# Substitutions in an antibody Fv designed against ThiS

The target was the sulfur carrier protein ThiS from Candidatus Edwardsbacteria.

Target sequence: MQIILNGKEHQLNRPATINDLLIDLGQDDSRVVAEVNSLIMQRDQYQDVFLNEGDIVEIVKLVGGG

Starting Fv, numbered sequentially along each chain: VH: QVQLQESGPGLVKPSETLSLTCTVSGGSVSSSFAFLGWIRQPPGKGLEWIGSILGNGITSYNPSLKSRVTISVDTSKNQFSLKMNSMTAADTAVYYCARSQVTLNRRTLRPYGYFFGYWGQGTLVTVSS VL: QSALTQPPSVSGAPGQRVAISCTGSSANSGGSFNVHWYQQLPRTAPKLLIYGNSKRLSGVPDRFSGSQSGTSASLVITGLQPEDEADYFCQSDEDSSYSTVFGTGTKVTVL

Structure prediction before any mutation:
């Protein structure tokens, strides 16, 4: 399954939630904001939403605010 | 990791109300994309969806049970509950609570299909005189 | 009818292929038929195997596969193993949002 992650093609070798993607990237879910197809996701949704083929995902680190 | 635990009485008398509670850990009951469901299974039989509640309070019920079922959320305790009135012997079953995951429609950004990735261990409820 | 129909049982020897059908109606699909599959081992809660017809969860062996055509879906188990002996249920959303229904269930027996 392929997504667009921060403007670049990214291959997922299995179906993955937003939280699974963050684990793959070594990111702490309290220190990022995830946006999927222009929807800003709330942290408590990261484990509830599976990514689709071709989803446009932006992962932005939070600096100084956690 | 999300964990769910059913609690409540294992024995209910005919015509009385069943009341079950599901305690959720590792995930919020108020998540807008997590459907919180109750599913039952009579001994030796299949699964029957009773109903679900979304964190914003929207409920959906199995039409065959809707007249006697209420599902509610207590966000302060991170719990959701089932009340089922007018219990009969036919309601004897294992009762599961479950939490869904979803995919989102790319255009509308609404939940698109929901499926239960997390289940409690189940609790047997026997209805007997 | 809103229920999803499955065969009551299927069986196979170890190493063989079994298929489980899940048949709905147009009322079950809401315009498309989107099916999820669960395995239930004896005396345990159901476990999600596949969502969205064909998307296999992490930790589910690749001998499990799902497909869909029209108002019918299929779960296929290749290379059947003794531990695959279980009940299997399909699930699909109802036409109106937030409603769902489980299939009638299929017992898989490994000979």
């Amino acid at each position: 399954m392929q997504i667009i992650l921060n403007g670049k093609e990214h291959q997922l070798n299995r179906p993955a939630t937003i939280n699974d993607l963050l684990i793959d990237l070594g990111q702490d879910d309290s220190r990022v904001v995830a946006e999927v197809n222009s929807l800003i996701m709330q942290r408590d949704q990261y484990q509830d939403v599976f990514l689709n083929e071709g989803d446009i995902v932006e992962i932005v680190k939070l600096v100084g605010g956690g | 990791q999300v964990q769910l635990q059913e609690s409540g009485p294992g024995l209910v008398k005919p015509s009385e109300t069943l009341s079950l509670t599901c305690t959720v850990s590792g995930g919020s009951v108020s998540s807008s994309f997590a459907f919180l469901g109750w599913i039952r299974q009579p001994p030796g039989k299949g699964l029957e969806w009773i109903g679900s509640i979304l964190g914003n309070g929207i409920t959906s019920y199995n039409p065959s049970l809707k007249s006697r079922v209420t599902i509610s959320v207590d966000t302060s305790k991170n719990q959701f509950s089932l009340k089922m009135n007018s219990m009969t012997a036919a309601d004897t079953a294992v009762y599961y609570c479950a939490r869904s995951q979803v995919t989102l429609n790319r255009r509308t950004l609404r939940p698109y299909g929901y499926f239960f990735g997390y289940w409690g261990q189940g609790t047997l409820v026997t209805v007997s005189s | 009818q809103s229920a999803l129909t499955q065969p009551p049982s299927v069986s196979g020897a170890p190493g063989q292929r079994v298929a489980i059908s899940c048949t709905g109606s147009s009322a079950n699909s809401g315009g498309s038929f989107n099916v999820h599959w669960y395995q239930q081992l004896p005396r345990t809660a159901p476990k999600l195997l596949i969502y969205g017809n064909s998307k296999r969860l992490s930790g589910v062996p690749d001998r499990f596969s799902g497909s869909q055509s029209g108002t019918s879906a299929s779960l296929v188990i290749t290379g059947l193993q003794p531990e695959d002996e279980a009940d299997y249920f399909c699930q699909s959303d109802e036409d109106s949002s937030y409603s769902t229904v489980f299939g009638t269930g299929t017992k898989v027996t490994v000979l």

Every structure below, and every gain, loss or lack of change, was computed rather than measured.

## 1. VH S100T and VH L104T

Together, VH S100T and VH L104T in CDR-H3 were predicted to be very harmful relative to the starting design. VH L104 had packed against target M41 and V49 and made a backbone hydrogen bond to target N52, while VH S100 only grazed target D48. The variant could not be placed reliably on ThiS. Threonine may be too short and polar to replace leucine on that hydrophobic patch, but the two substitutions were not separated.

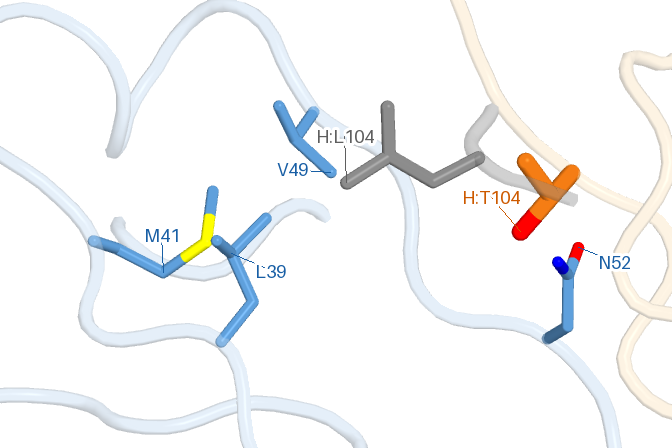
VH L104T laid onto the earlier pose, with the old side chain in gray, the new one in orange and target L39, M41, V49 and N52 in blue. The close-ups each come from a single predicted structure, whose polar contacts are dashed; only those that persist from model to model count as bonds in the text.

## 2. VH S32Q and VL K55F

The predicted effect of VH S32Q in CDR-H1 with VL K55F in CDR-L2 was positive, and this variant became the current lead. VL K55 had rested against target P15, and phenylalanine kept that contact while also reaching target M1. VH S32 had hydrogen-bonded to target Q45, which glutamine only brushed. An aromatic ring plausibly suits the nonpolar methionine and proline, although either substitution could have supplied the gain.

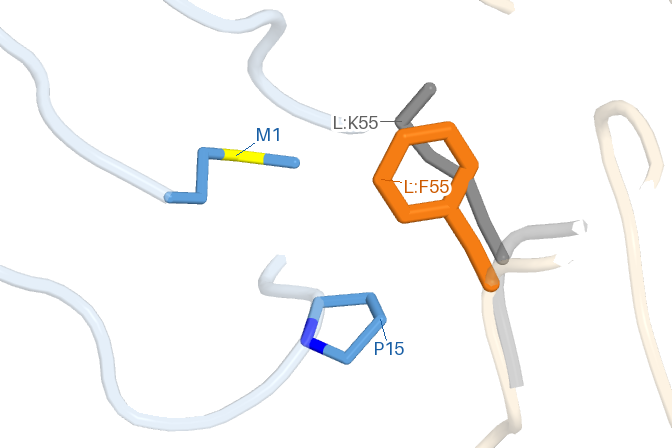
VL K55F with target M1 and P15.

## 3. VH R106S and VH Y112I

VH R106S and VH Y112I, both in CDR-H3, were predicted to be harmful. VH R106 had lightly touched target N37 and E53, and serine made similarly faint contact with target N37 and D55. VH position 112 remained marginal to target N52, while VH V2 gained packing against target Q47. These changes did not explain the decline, though removing a positive charge near acidic target residues may have contributed.

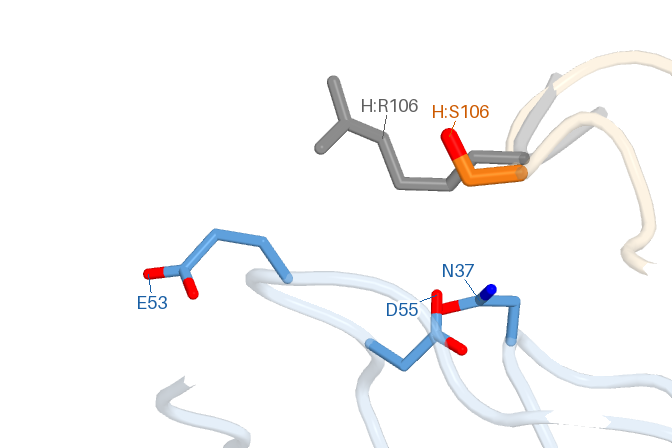
VH R106S with target N37, E53 and D55.

## 4. VH F33N and VH V102H

Combining VH F33N in CDR-H1 with VH V102H in CDR-H3 had a strongly negative predicted effect. In the current lead, VH F33 covered target L39, M41, Q45 and V49. VH V102 also lay against target V49, and its backbone was hydrogen-bonded to those of target D48 and F50. No dependable pose emerged for the variant. Both substitutions put polar groups at a largely hydrophobic site, a likely reason for the loss.

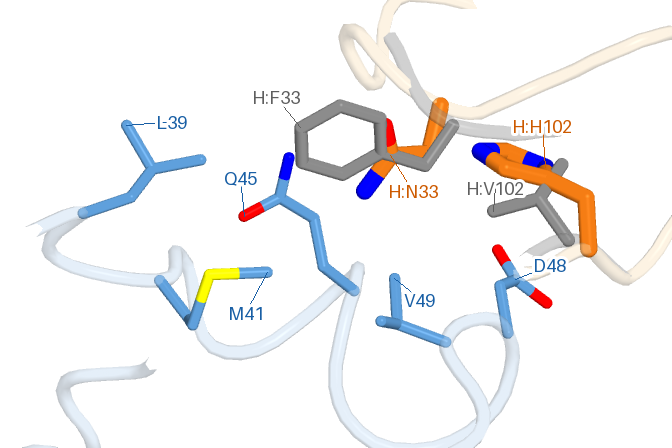
VH F33N and VH V102H with target L39, M41, Q45, D48 and V49.

## 5. VH L104I and VL Y51R

VH L104I in CDR-H3 and the framework substitution VL Y51R were together predicted to be very harmful. Isoleucine extended the packing from target V49 to V36, L39 and M41, but the backbone hydrogen bond moved from target N52 to N37. VL Y51 had packed against target P15 and F50; arginine retained F50 and hydrogen-bonded to target N52 and the L51 backbone.

Elsewhere, VH T103 gained contact with target F50, while VH L109 lost target L39 and VL F55 lost target P15. The new contacts apparently did not compensate for those displaced.

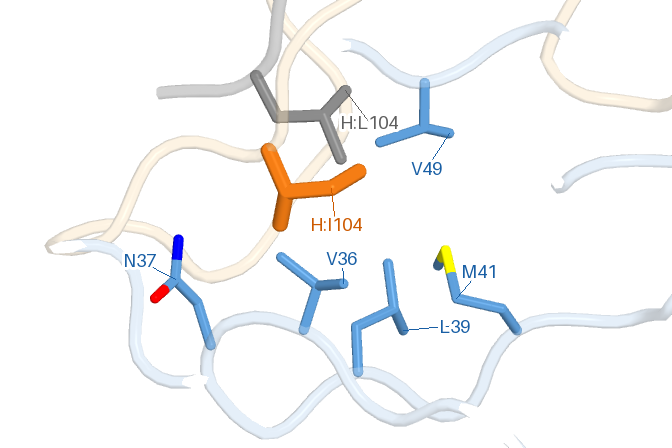
VH L104I with target V36, N37, L39, M41 and V49.

## 6. VH S31A and VL Y51K

For VH S31A in CDR-H1 paired with VL Y51K, the predicted effect was strongly negative. Alanine removed the hydroxyl that had hydrogen-bonded to target D48, and lysine removed the ring that had lain against target P15 and F50. The pose was too uncertain to assign new contacts. Both variants with a basic residue at VL position 51 fared poorly, suggesting a preference for the aromatic ring, but each carried a second substitution.

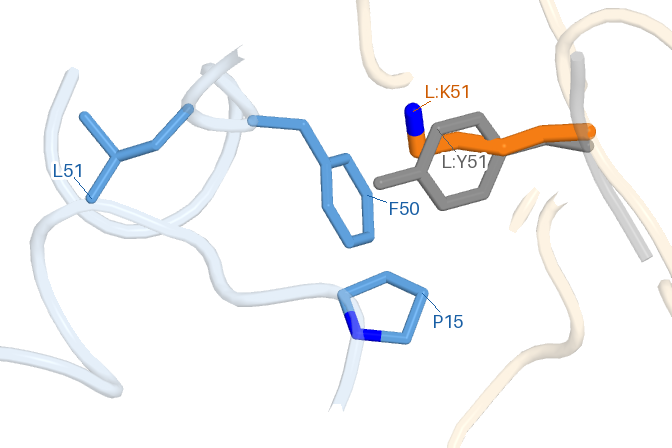
VL Y51K with target P15, F50 and L51.

## 7. VH V102L and VH Y118I

The CDR-H3 pair VH V102L and VH Y118I was predicted to be highly harmful. VH V102 had paired with the target backbone at D48 and F50 and packed against target V49, whereas VH Y118 only skimmed target Q47. As with VH V102H, the variant had no reliable pose. The close backbone pairing may leave little room for anything larger than valine, although neither variant isolated this position.

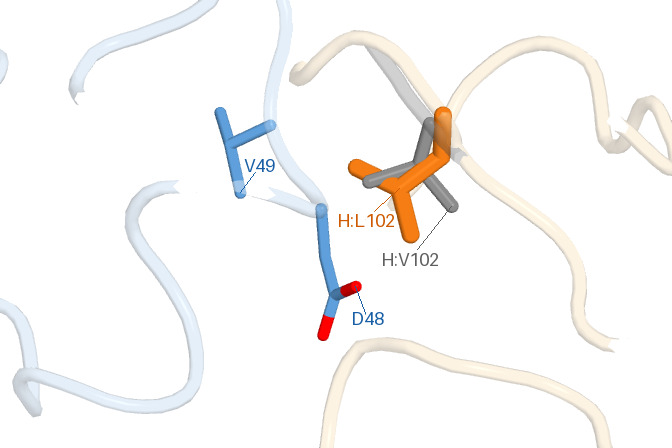
VH V102L with target D48 and V49.

## 8. VH Q32T

On its own, VH Q32T in CDR-H1 had a negative predicted effect. Threonine formed a hydrogen bond to target Q45, as the original serine had, where glutamine made only slight contact. The contacts therefore did not account for the result, and restoring this bond was not enough to improve the design.

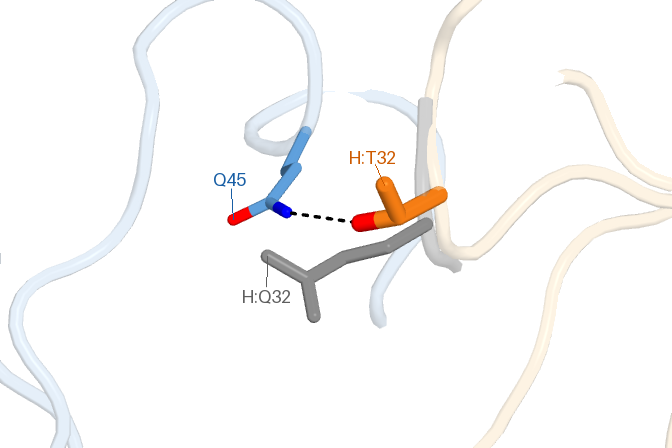
VH Q32T with target Q45.

## 9. VH Y112K

VH Y112K in CDR-H3 was predicted to be helpful and was carried into the current lead. Tyrosine had scarcely reached target N52, and lysine made no persistent contact with ThiS, so direct contacts did not explain the gain. Lysine may be better suited to solvent exposure or to the target's net negative charge.

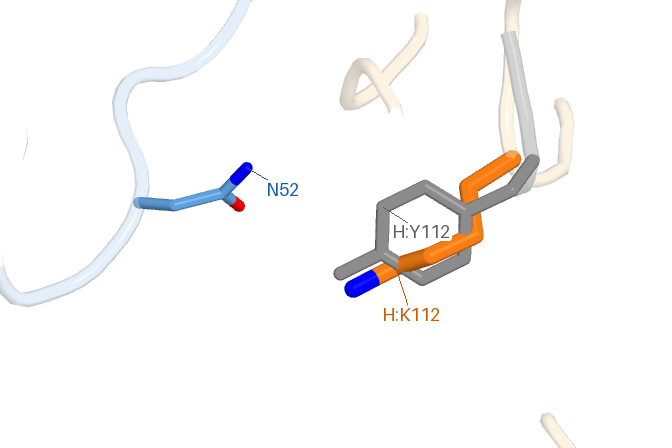
VH Y112K with target N52.

## 10. VH N105G

The predicted effect of VH N105G in CDR-H3 was strongly negative. Asparagine had made no stable target contact, and glycine only grazed target N37. However, the adjacent VH L104 lost its backbone hydrogen bond to target N52 while gaining packing against target M41, and VL Y51 gained a hydrogen bond to the target L51 backbone. Glycine may have loosened the loop conformation that positioned VH L104.

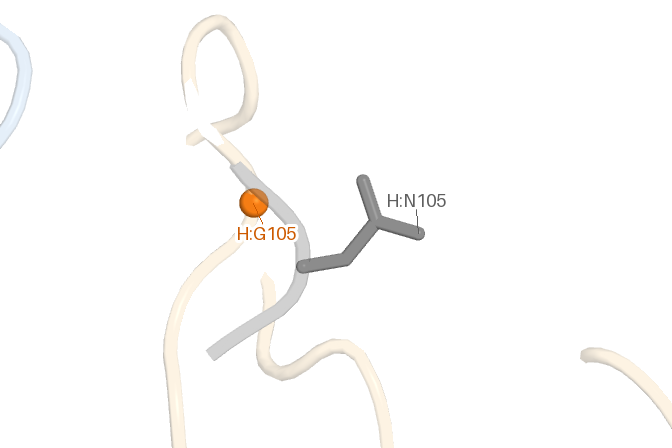
VH N105G, with no target residue close enough to be drawn.

## 11. VL D93N

VL D93N in CDR-L3 was predicted to be harmless, but it brought no clear benefit and was not retained. Neither aspartate nor asparagine made lasting contact with ThiS, consistent with this charge mattering little to the interface.

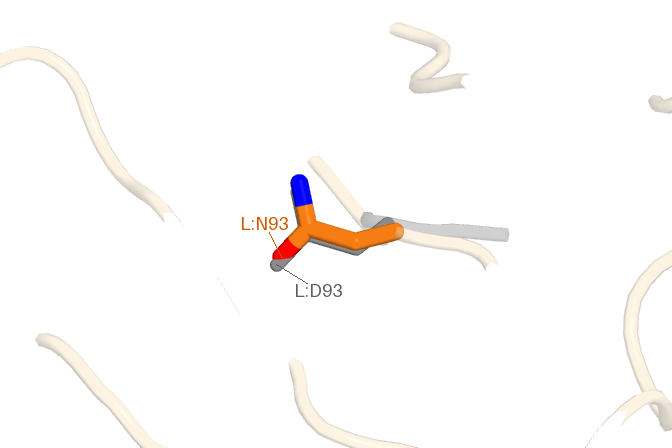
VL D93N, with no target residue near enough to show.

## 12. VH P111I

VH P111I in CDR-H3 was predicted to be very harmful. Neither residue engaged the target steadily, yet the pose shifted and VH F33 lost its packing against target L39. Proline restricts the backbone, so it may have held the loop in a shape that supported contacts elsewhere.

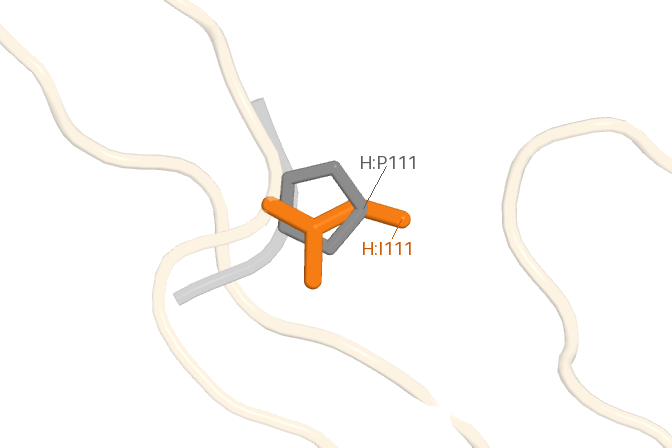
VH P111I, with no target residue within drawing range.

## 13. VH R106L

A negative effect was predicted for VH R106L. In the current lead, this CDR-H3 arginine loosely touched target N37, E53, G54 and D55, whereas leucine packed against target N37 alone. Together with the earlier serine variant, this suggested that a long, positively charged side chain better suits the acidic edge formed by target E53 and D55.

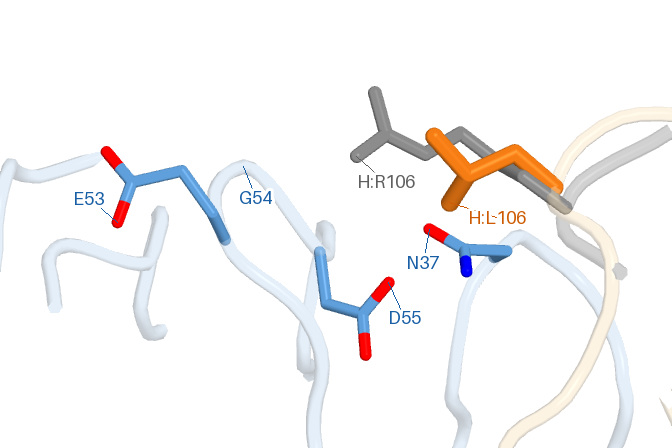
VH R106L with target N37, E53, G54 and D55.

## 14. VH F33L and VH L109S

The variant carrying VH F33L in CDR-H1 and VH L109S in CDR-H3 was predicted to be harmful. Leucine at VH position 33 kept contact with target Q45 but lost the ring's packing against target L39, M41 and V49. Serine at VH position 109 still met target L39, as leucine had. The lost aromatic coverage was thus the likelier cause, though it was not tested alone.

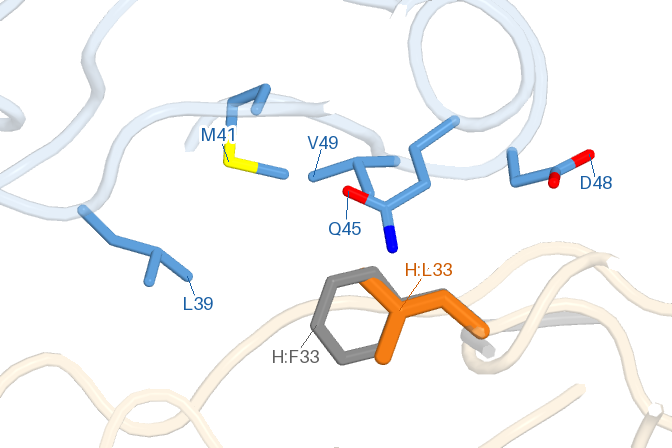
VH F33L with target L39, M41, Q45, D48 and V49.

## 15. VH L109N and VL S32D

VH L109N in CDR-H3 with VL S32D in CDR-L1 had a positive predicted effect, and both entered the current lead. Asparagine preserved the packing against target L39, indicating that this contact did not require a hydrophobic side chain. VL position 32 had no sustained target contact before or after. The contacts revealed neither why the design improved nor which substitution was responsible.

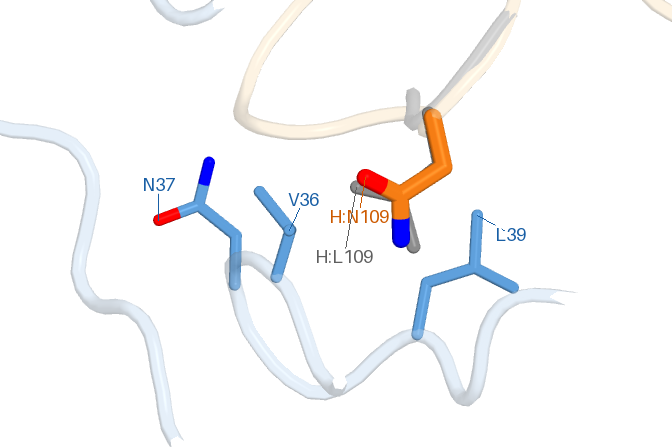
VH L109N with target V36, N37 and L39.

## Final design and interface preferences

Variant 15 was the best overall and was predicted to be far better than the starting design. It carried VH S32Q, L109N and Y112K together with VL S32D and K55F.

Final sequence: VH: QVQLQESGPGLVKPSETLSLTCTVSGGSVSSQFAFLGWIRQPPGKGLEWIGSILGNGITSYNPSLKSRVTISVDTSKNQFSLKMNSMTAADTAVYYCARSQVTLNRRTNRPKGYFFGYWGQGTLVTVSS VL: QSALTQPPSVSGAPGQRVAISCTGSSANSGGDFNVHWYQQLPRTAPKLLIYGNSFRLSGVPDRFSGSQSGTSASLVITGLQPEDEADYFCQSDEDSSYSTVFGTGTKVTVL

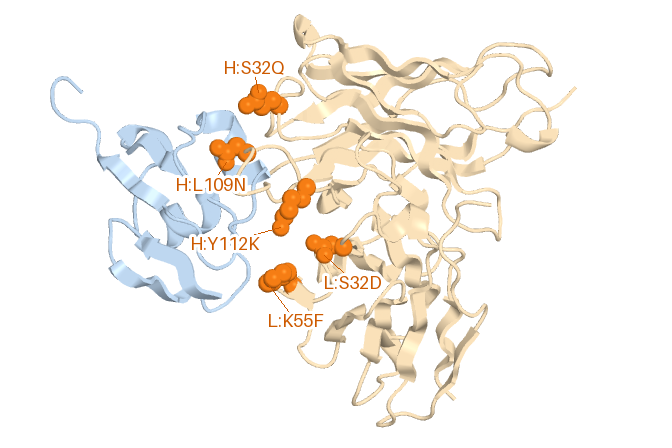
The final complex, with ThiS in pale blue, the Fv in pale orange and the side chains that differ from the start as orange spheres.

The predictions favored preserving the hydrophobic center of the interface: an aromatic ring at VH position 33 over target L39, M41 and V49, with compact VH V102 and VH L104 against target V49. These last two also anchored CDR-H3 through backbone hydrogen bonds to target D48, F50 and N52. Alongside, VH Q101, VH F115, VL Y51 and VL L57 surrounded target F50, and aromatic residues at VL positions 51 and 55 appeared to suit target P15.

Around this center, the favored design matched acidic target residues with polar or basic partners. VH S31 and VH R99 engaged target D48, and VH R106 formed a salt bridge with target D55 in the final model. At the periphery, the predictions preferred glutamine to threonine at VH position 32 and lysine to tyrosine at VH position 112, and they accepted asparagine at VH position 109.

Single substitutions argued against leucine in place of VH R106 and against disturbing VH N105 or P111, which probably shape CDR-H3 without steadily touching ThiS. With less certainty, because the evidence came from pairs, the predictions also disfavored losing the ring at VH position 33, larger residues at VH position 102, β-branched residues at VH position 104 and a positive charge at VL position 51.